# A helical minibinder against a YraN family protein

The target is a YraN family protein from a Pseudobdellovibrionaceae bacterium, possibly a single domain of it.

Target sequence: MHWTHEKGLVAEDKVRRHLEGQGYHLVRSRFKTPFAEIDLLMRSGNESLLVEVKSLSAKGFPETRLGRRQKQRLRHAQEWLAQKTESDVSLVLAMVEESGQILLFNLSEDDLK

The starting design is a 91-residue minibinder: LKEELKALAKEYNSLADEALELLDEESEDYKEDREKVFDFIIIVVIGNFEIIELEEQGDPKLDEKIKKVISDLKDMIEYLKKLIEEKKKEQ

Predicted structure:
Amino acid sequence: MHWTHEKGLVAEDKVRRHLEGQGYHLVRSRFKTPFAEIDLLMRSGNESLLVEVKSLSAKGFPETRLGRRQKQRLRHAQEWLAQKTESDVSLVLAMVEESGQILLFNLSEDDLK
Amino acid sequence: LKEELKALAKEYNSLADEALELLDEESEDYKEDREKVFDFIIIVVIGNFEIIELEEQGDPKLDEKIKKVISDLKDMIEYLKKLIEEKKKEQ
């Protein structure tokens, strides 16, 4: 069993299915923008989610910090998509533990609002 | 209709990826060609948003919209094939 390959593919599939259970639909995986490639573009009603998926081997804040440059690129992608589609777009970081538990963080509210 | 849409979307995605990899940053037409490919990506995303909405609403115009997206995909695929061919000759 190729656990490393399974870990990456399984994490994205788990997040997609979790969000589908919440009423979102997959619009595109590996969504290319001029600024970043997004793991999942999901939609429900008038809301779109740009979802970045990370697998956790250990819980912690270091991955949030390591994503600073990526967060900026994701924010540019968010703004680009919102402008082009005239829709509400949120950035979501989905962290998947080895147990399969999913932790969702809305990056656009990262200033404690 | 949905099976044709899925097949064309898959072909389009593959061609768009190939086109982006073939664009040369030092080429005179790089900026214009790159922008064109991303314009196509937005067209597809908008079409997908609209199909999802029409499907959820049970809107009778769903089939008409799917046919429109299929038509757009065919046009974009034709464009991308020509672009890729031209870029391969330049290499």

All structures and binding outcomes described here are computed predictions, and none comes from an assay.

Binder helix 2 supplies most of the interface. Its F38, I41, V45, F49 and I52 lie along target strand residues including K32, F31, L41, V27 and H25, while I42 and F49 reach a target helix at W80, K84 and T85. Binder R34 hydrogen-bonds to the backbone of target P34, E53 pairs with target R43, and E56 hydrogen-bonds to target H25. From helix 1, N13 rests on target R28 and D17 forms a salt bridge with target K32.

Mutations always refer to the binder. Each mutant is built on and compared with the incumbent, the best design so far.

## The contact face of helix 2

The D39→Y+F49→V mutant is predicted to bind far less tightly than the starting design. In the incumbent, D39 only grazes target K84, whereas F49 lies against target V27, L41, R43 and T85. Valine probably cannot span that surface, but the mutant has no reliable pose in which to check.

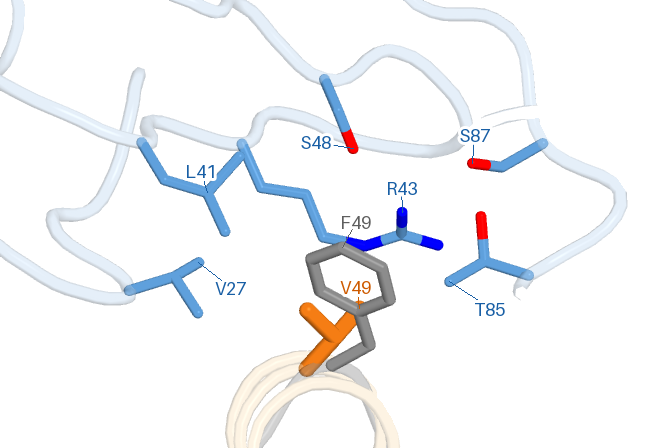
F49→V laid onto the earlier design's pose near target V27, L41, R43 and T85, with the old side chain gray, the new one orange and target residues blue. These views use one predicted model apiece and draw its polar contacts as dashes; the text goes by what most predictions agree on, which may be fewer bonds.

In the computational screen, F38→H+D39→E+F49→H is predicted to weaken binding sharply. F38 ordinarily covers target K32, T33 and P34. Both phenylalanines become smaller, more polar rings, which may suit their largely nonpolar contacts poorly. The new contacts are uncertain, and the lengthened acid at 39 could also contribute.

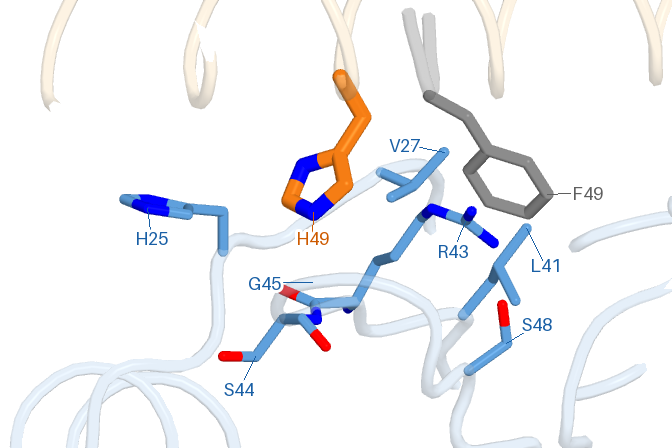
F49→H near target V27, L41 and R43.

Carrying I41→F+E53→Q, the binder is expected to form a much weaker interaction with the target. No convincing arrangement emerges. A rigid ring may crowd target F31, where I41 sits, and neutral glutamine cannot keep the salt bridge from E53 to target R43.

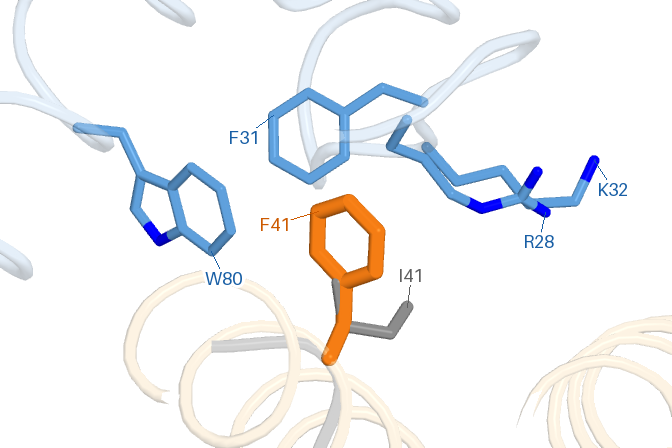
I41→F laid onto the earlier design's pose near target F31, K32 and W80.

The E25→K+F38→Y mutant is predicted to bind more tightly than the incumbent. Y38 stays against target T33 and P34, exchanges its contact with target K32 for one with W80, and hydrogen-bonds to the T33 backbone. Tyrosine plausibly suits this site by combining a flat packing surface with a polar tip. Elsewhere, binder I52 gains contact with target R43 and F49 loses target L41. Loop position 25 makes no lasting contact as either residue, though an indirect effect of its charge reversal remains possible. Both mutations are carried forward in the new incumbent.

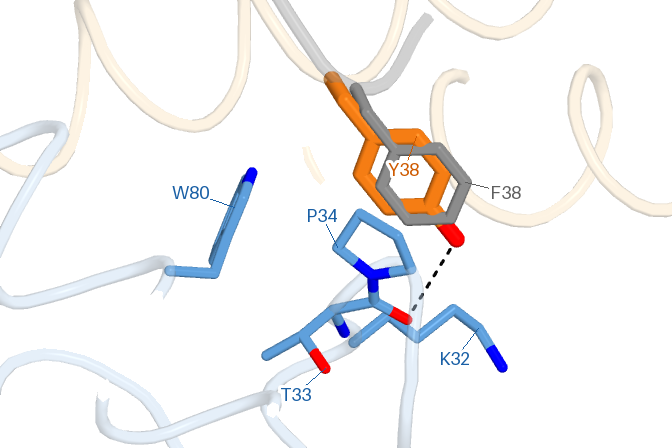
F38→Y near target K32, T33, P34 and W80.

V45→I+I70→M is predicted to weaken binding greatly. V45 nestles against target F31 and L41, while I70, in helix 3, stays clear of the target. Isoleucine may fit the site badly, or methionine may disturb the binder's own packing; without a dependable pose, neither explanation can be confirmed.

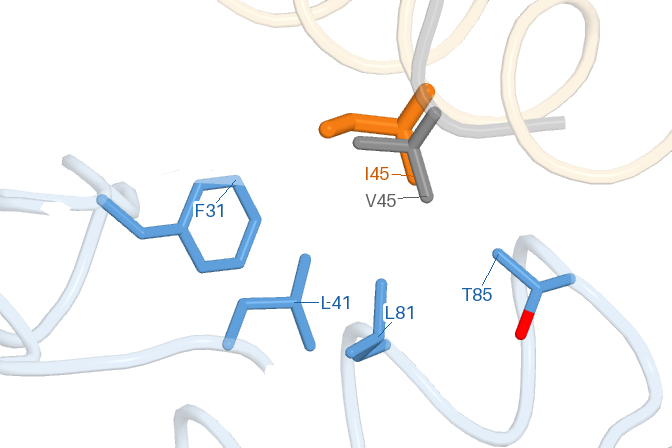
V45→I near target F31, L41, L81 and T85.

## Helix 1 together with helix 2

With D17→Y+E56→S, the modelled interaction is far weaker than the incumbent's. In the incumbent, D17 forms a salt bridge with target R28 and rests on target K32, while E56 only brushes target G23, H25, S44 and G45. Removing two acids may reduce attraction to this basic surface, although the mutant's placement is unresolved.

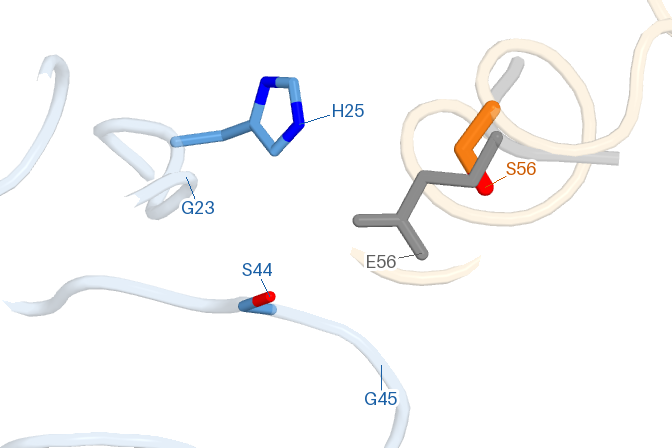
E56→S laid onto the earlier design's pose near target G23, H25, S44 and G45.

The D17→F+Y38→E+F49→Y mutant is predicted to bind much less tightly. It gives up the acid beside target R28, replaces the ring against target P34 and W80 with a charge, and adds a hydroxyl near target V27. Any of these could be costly, and no trustworthy complex is available to separate them.

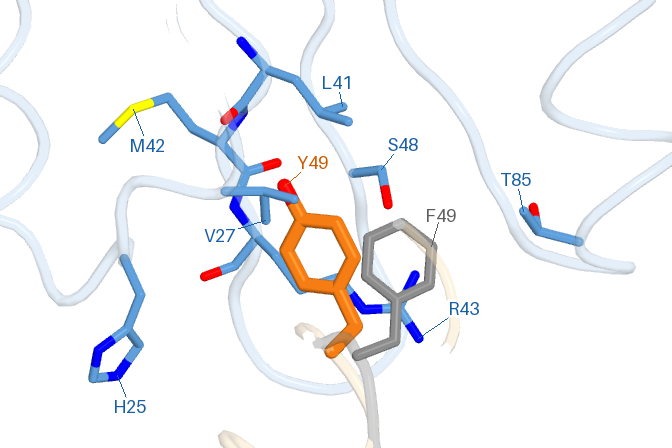
F49→Y laid onto the earlier design's pose near target V27, L41, R43 and T85.

The screen predicts that D17→W+I46→T weakens binding. W17 still lies against target K32 but cannot form the salt bridge with target R28. I46 sits firmly on target T85, which the smaller, more polar T46 hardly reaches. The decline probably reflects one or both losses.

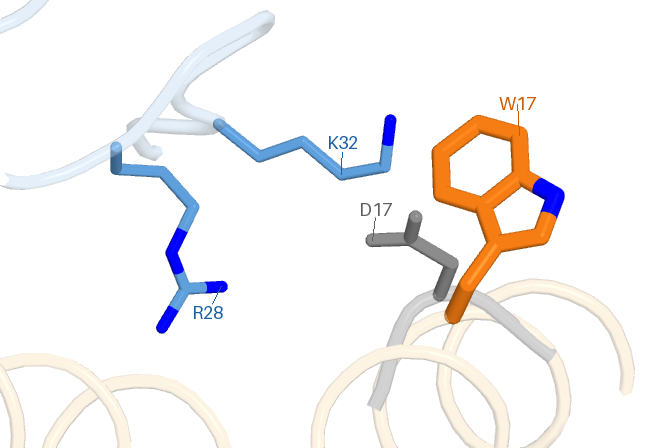
D17→W near target R28 and K32.

Carrying I41→Q+V45→I+E78→D, the binder is expected to hold the target far more weakly. I41 and V45 both press on target F31, where a polar amide seems a poor substitute; E78, in helix 3, makes no sustained contact. The pose is uncertain. V45→I recurs here with different partners, which makes it suspect without isolating it.

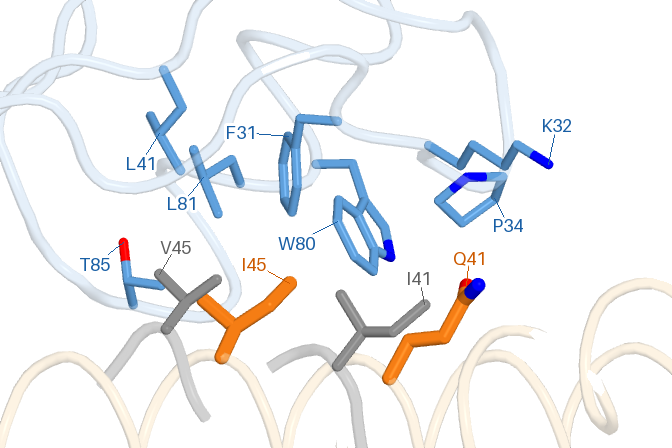
V45→I and I41→Q near target F31, L41 and W80.

The D17→N+F49→L mutant is predicted to bind far less tightly. Asparagine keeps the size of aspartate without its charge, and leucine keeps hydrophobicity without the ring. The model cannot place this mutant with confidence, suggesting that the charge facing target R28, the broad surface against target V27, R43 and T85, or both, matter.

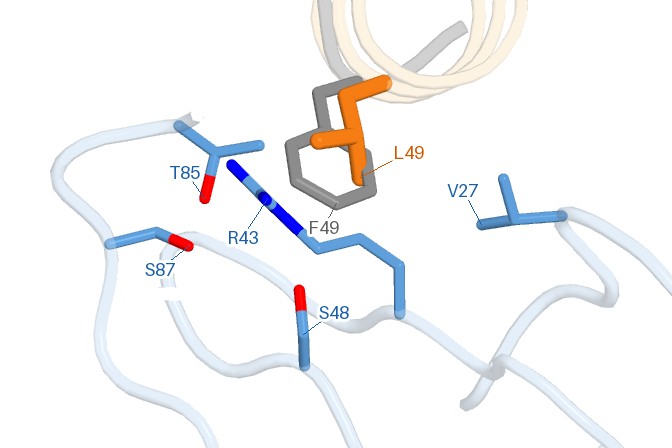
F49→L near target V27, R43 and T85.

Y38→F+V45→L is predicted to leave binding about unchanged, and the incumbent is retained. F38 keeps the contacts with target T33, P34 and W80 but loses the backbone hydrogen bond. L45 meets target F31 and L41 as valine does, while binder N48 loses contact with target V27. The hydroxyl at 38 may therefore be dispensable, unless leucine offsets its loss. Tolerance of leucine also suggests that any problem with isoleucine at 45 concerns shape more than size.

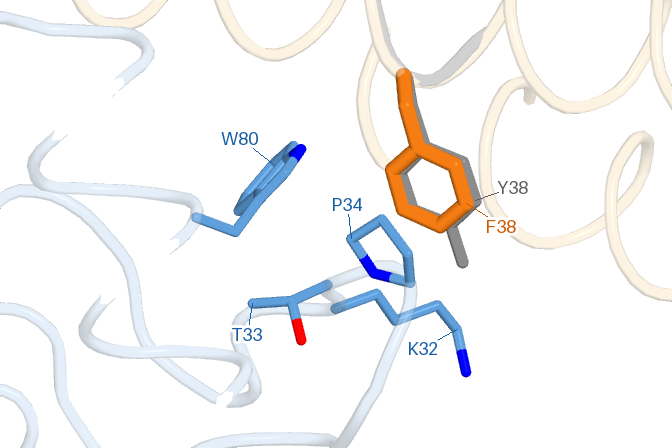
Y38→F near target K32, T33, P34 and W80.

With D17→P+Y38→K+F49→L, the computed interaction is much weaker than the incumbent's. Proline removes the charge facing target R28 and may distort helix 1. Lysine puts a positive charge near target K32 in place of a ring, and leucine offers target V27 and T85 less surface. These remain inferences, since no settled pose is found.

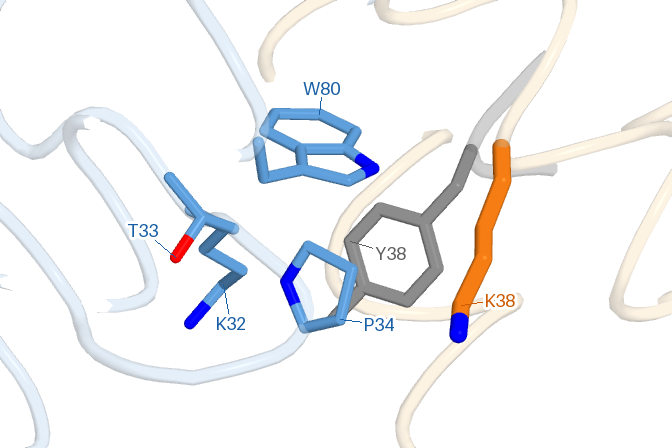
Y38→K laid onto the earlier design's pose near target K32, T33, P34 and W80.

## The later turns of helix 2, with sites on helix 1

The N13→Q+F49→N+E56→T mutant is predicted to bind far less tightly. In the incumbent, N13 hydrogen-bonds to target R28, a geometry the longer glutamine may not preserve, and E56 is marginal. Replacing the ring against target V27, R43 and T85 with a small amide is the most drastic change, but the mutant's contacts cannot be assigned.

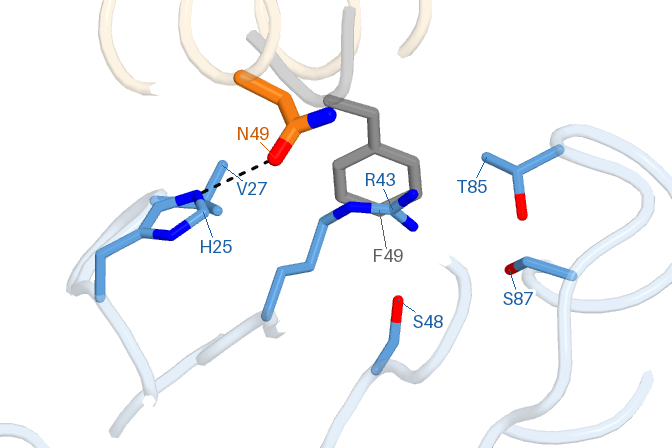
F49→N near target V27, R43 and T85.

In the screen, F49→Y+I52→N+E56→L is predicted to weaken binding severely. I52 lies against target H25 and R43, next to the F49 site. The mutations make both hydrophobic positions more polar and the peripheral position 56 nonpolar. That redistribution may mismatch the target surface, and it yields no credible pose.

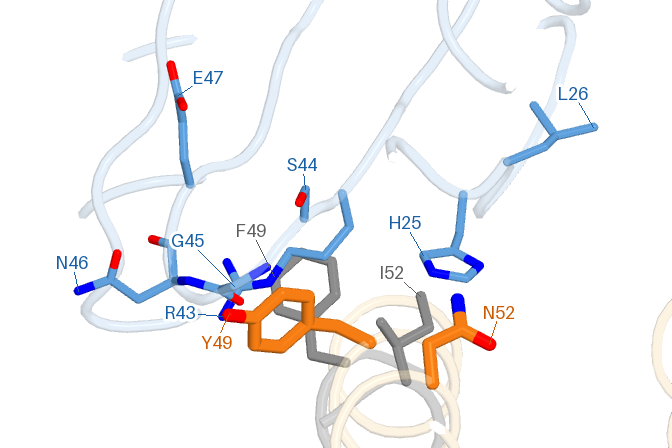
F49→Y and I52→N laid onto the earlier design's pose near target H25, R43 and S44.

Carrying D17→W+F49→W, the binder is expected to form a far weaker interaction. Its position on the target is ill-defined, whereas the earlier mutant with W17 keeps a pose and declines less. This points tentatively to W49, whose double ring may fit poorly among target V27, R43 and T85.

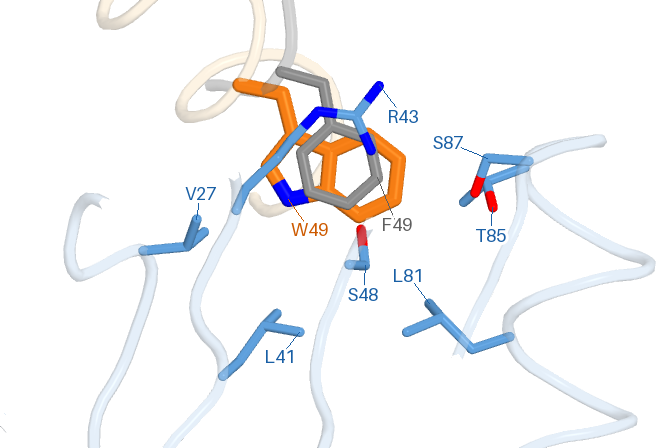
F49→W near target V27, L41, R43 and T85.

The V45→L+F49→L+E56→Q mutant is predicted to bind much less tightly. L45 retains target F31 and L41, but L49 reaches only target V27 and R43, losing T85, and Q56 makes no lasting contact. Binder R34 also loses its hydrogen bond to target P34, while N48 and I52 lose target V27 and R43, respectively. Because L45 is tolerated alongside F38, the shorter reach at 49 is a likely cause, with Q56 a possible contributor.

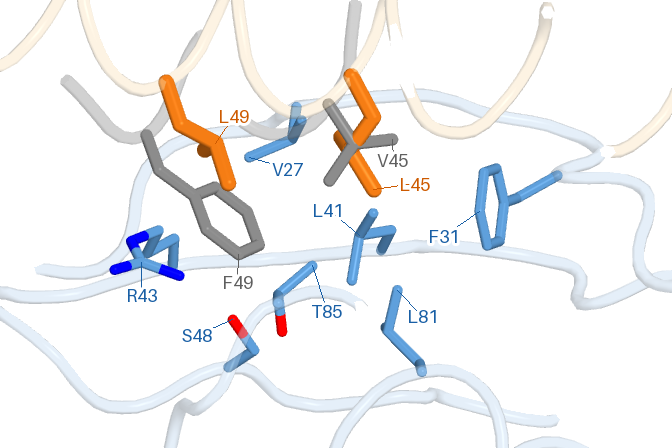
V45→L and F49→L near target V27, F31, L41, R43 and T85.

K10→D+E21→D+E55→M is predicted to strengthen binding. None of the three original residues contacts the target steadily. D21, on helix 1, now forms a salt bridge with target K32, and M55, on helix 2, settles its flexible nonpolar chain against target H25. D10 remains out of contact, though it may complement the basic target surface from a distance. The gain cannot be divided among the three, and all are carried forward.

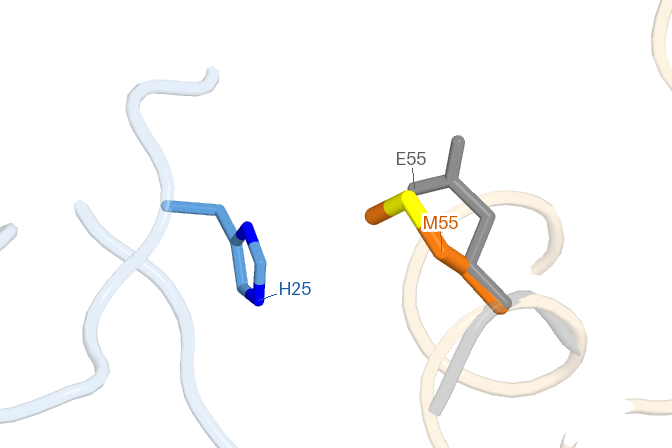
E55→M beside target H25.

## The complete interface

The best design carries K10→D+E21→D+E25→K+F38→Y+E55→M. It is predicted to bind far more tightly than the starting design, with a confidently modelled interface.

Final sequence: LKEELKALADEYNSLADEALDLLDKESEDYKEDREKVYDFIIIVVIGNFEIIELMEQGDPKLDEKIKKVISDLKDMIEYLKKLIEEKKKEQ

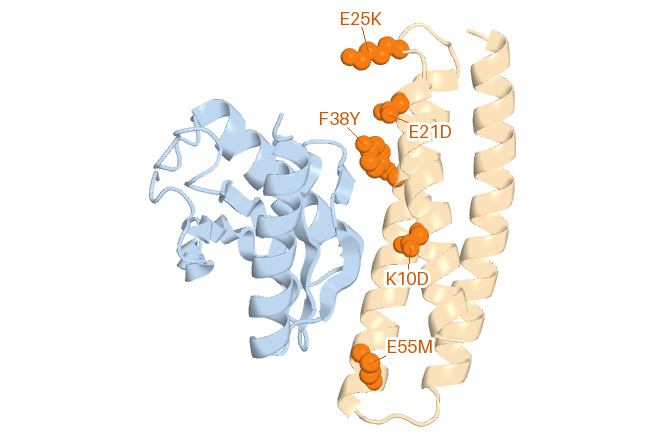
The whole final complex, with the target pale blue, the binder pale orange and side chains that differ from the start as orange spheres.

The predictions favor a hydrophobic stripe along binder helix 2, although no mutation is tested alone. Phenylalanine is preferred at 49, against target V27, R43 and T85: every mutant with V, H, Y, L, N or W there fares far worse. Position 38 suits tyrosine or phenylalanine against target T33, P34 and W80. Target F31 is well served by I41 and by valine, or possibly leucine, at 45. I42 and I46 supply aliphatic packing on the target helix, and I52 and M55 cover target H25.

Around this stripe, the predictions favor polar partners for the target's basic residues and exposed backbone: N13 and D17 for target R28, D21 for target K32, R34 for target P34, and E56 for target G45. They argue against removing the acid at 17, putting polar or charged residues at 38, 41 or 52 in place of the ring and aliphatic chains, using isoleucine at 45 and, most consistently, replacing F49.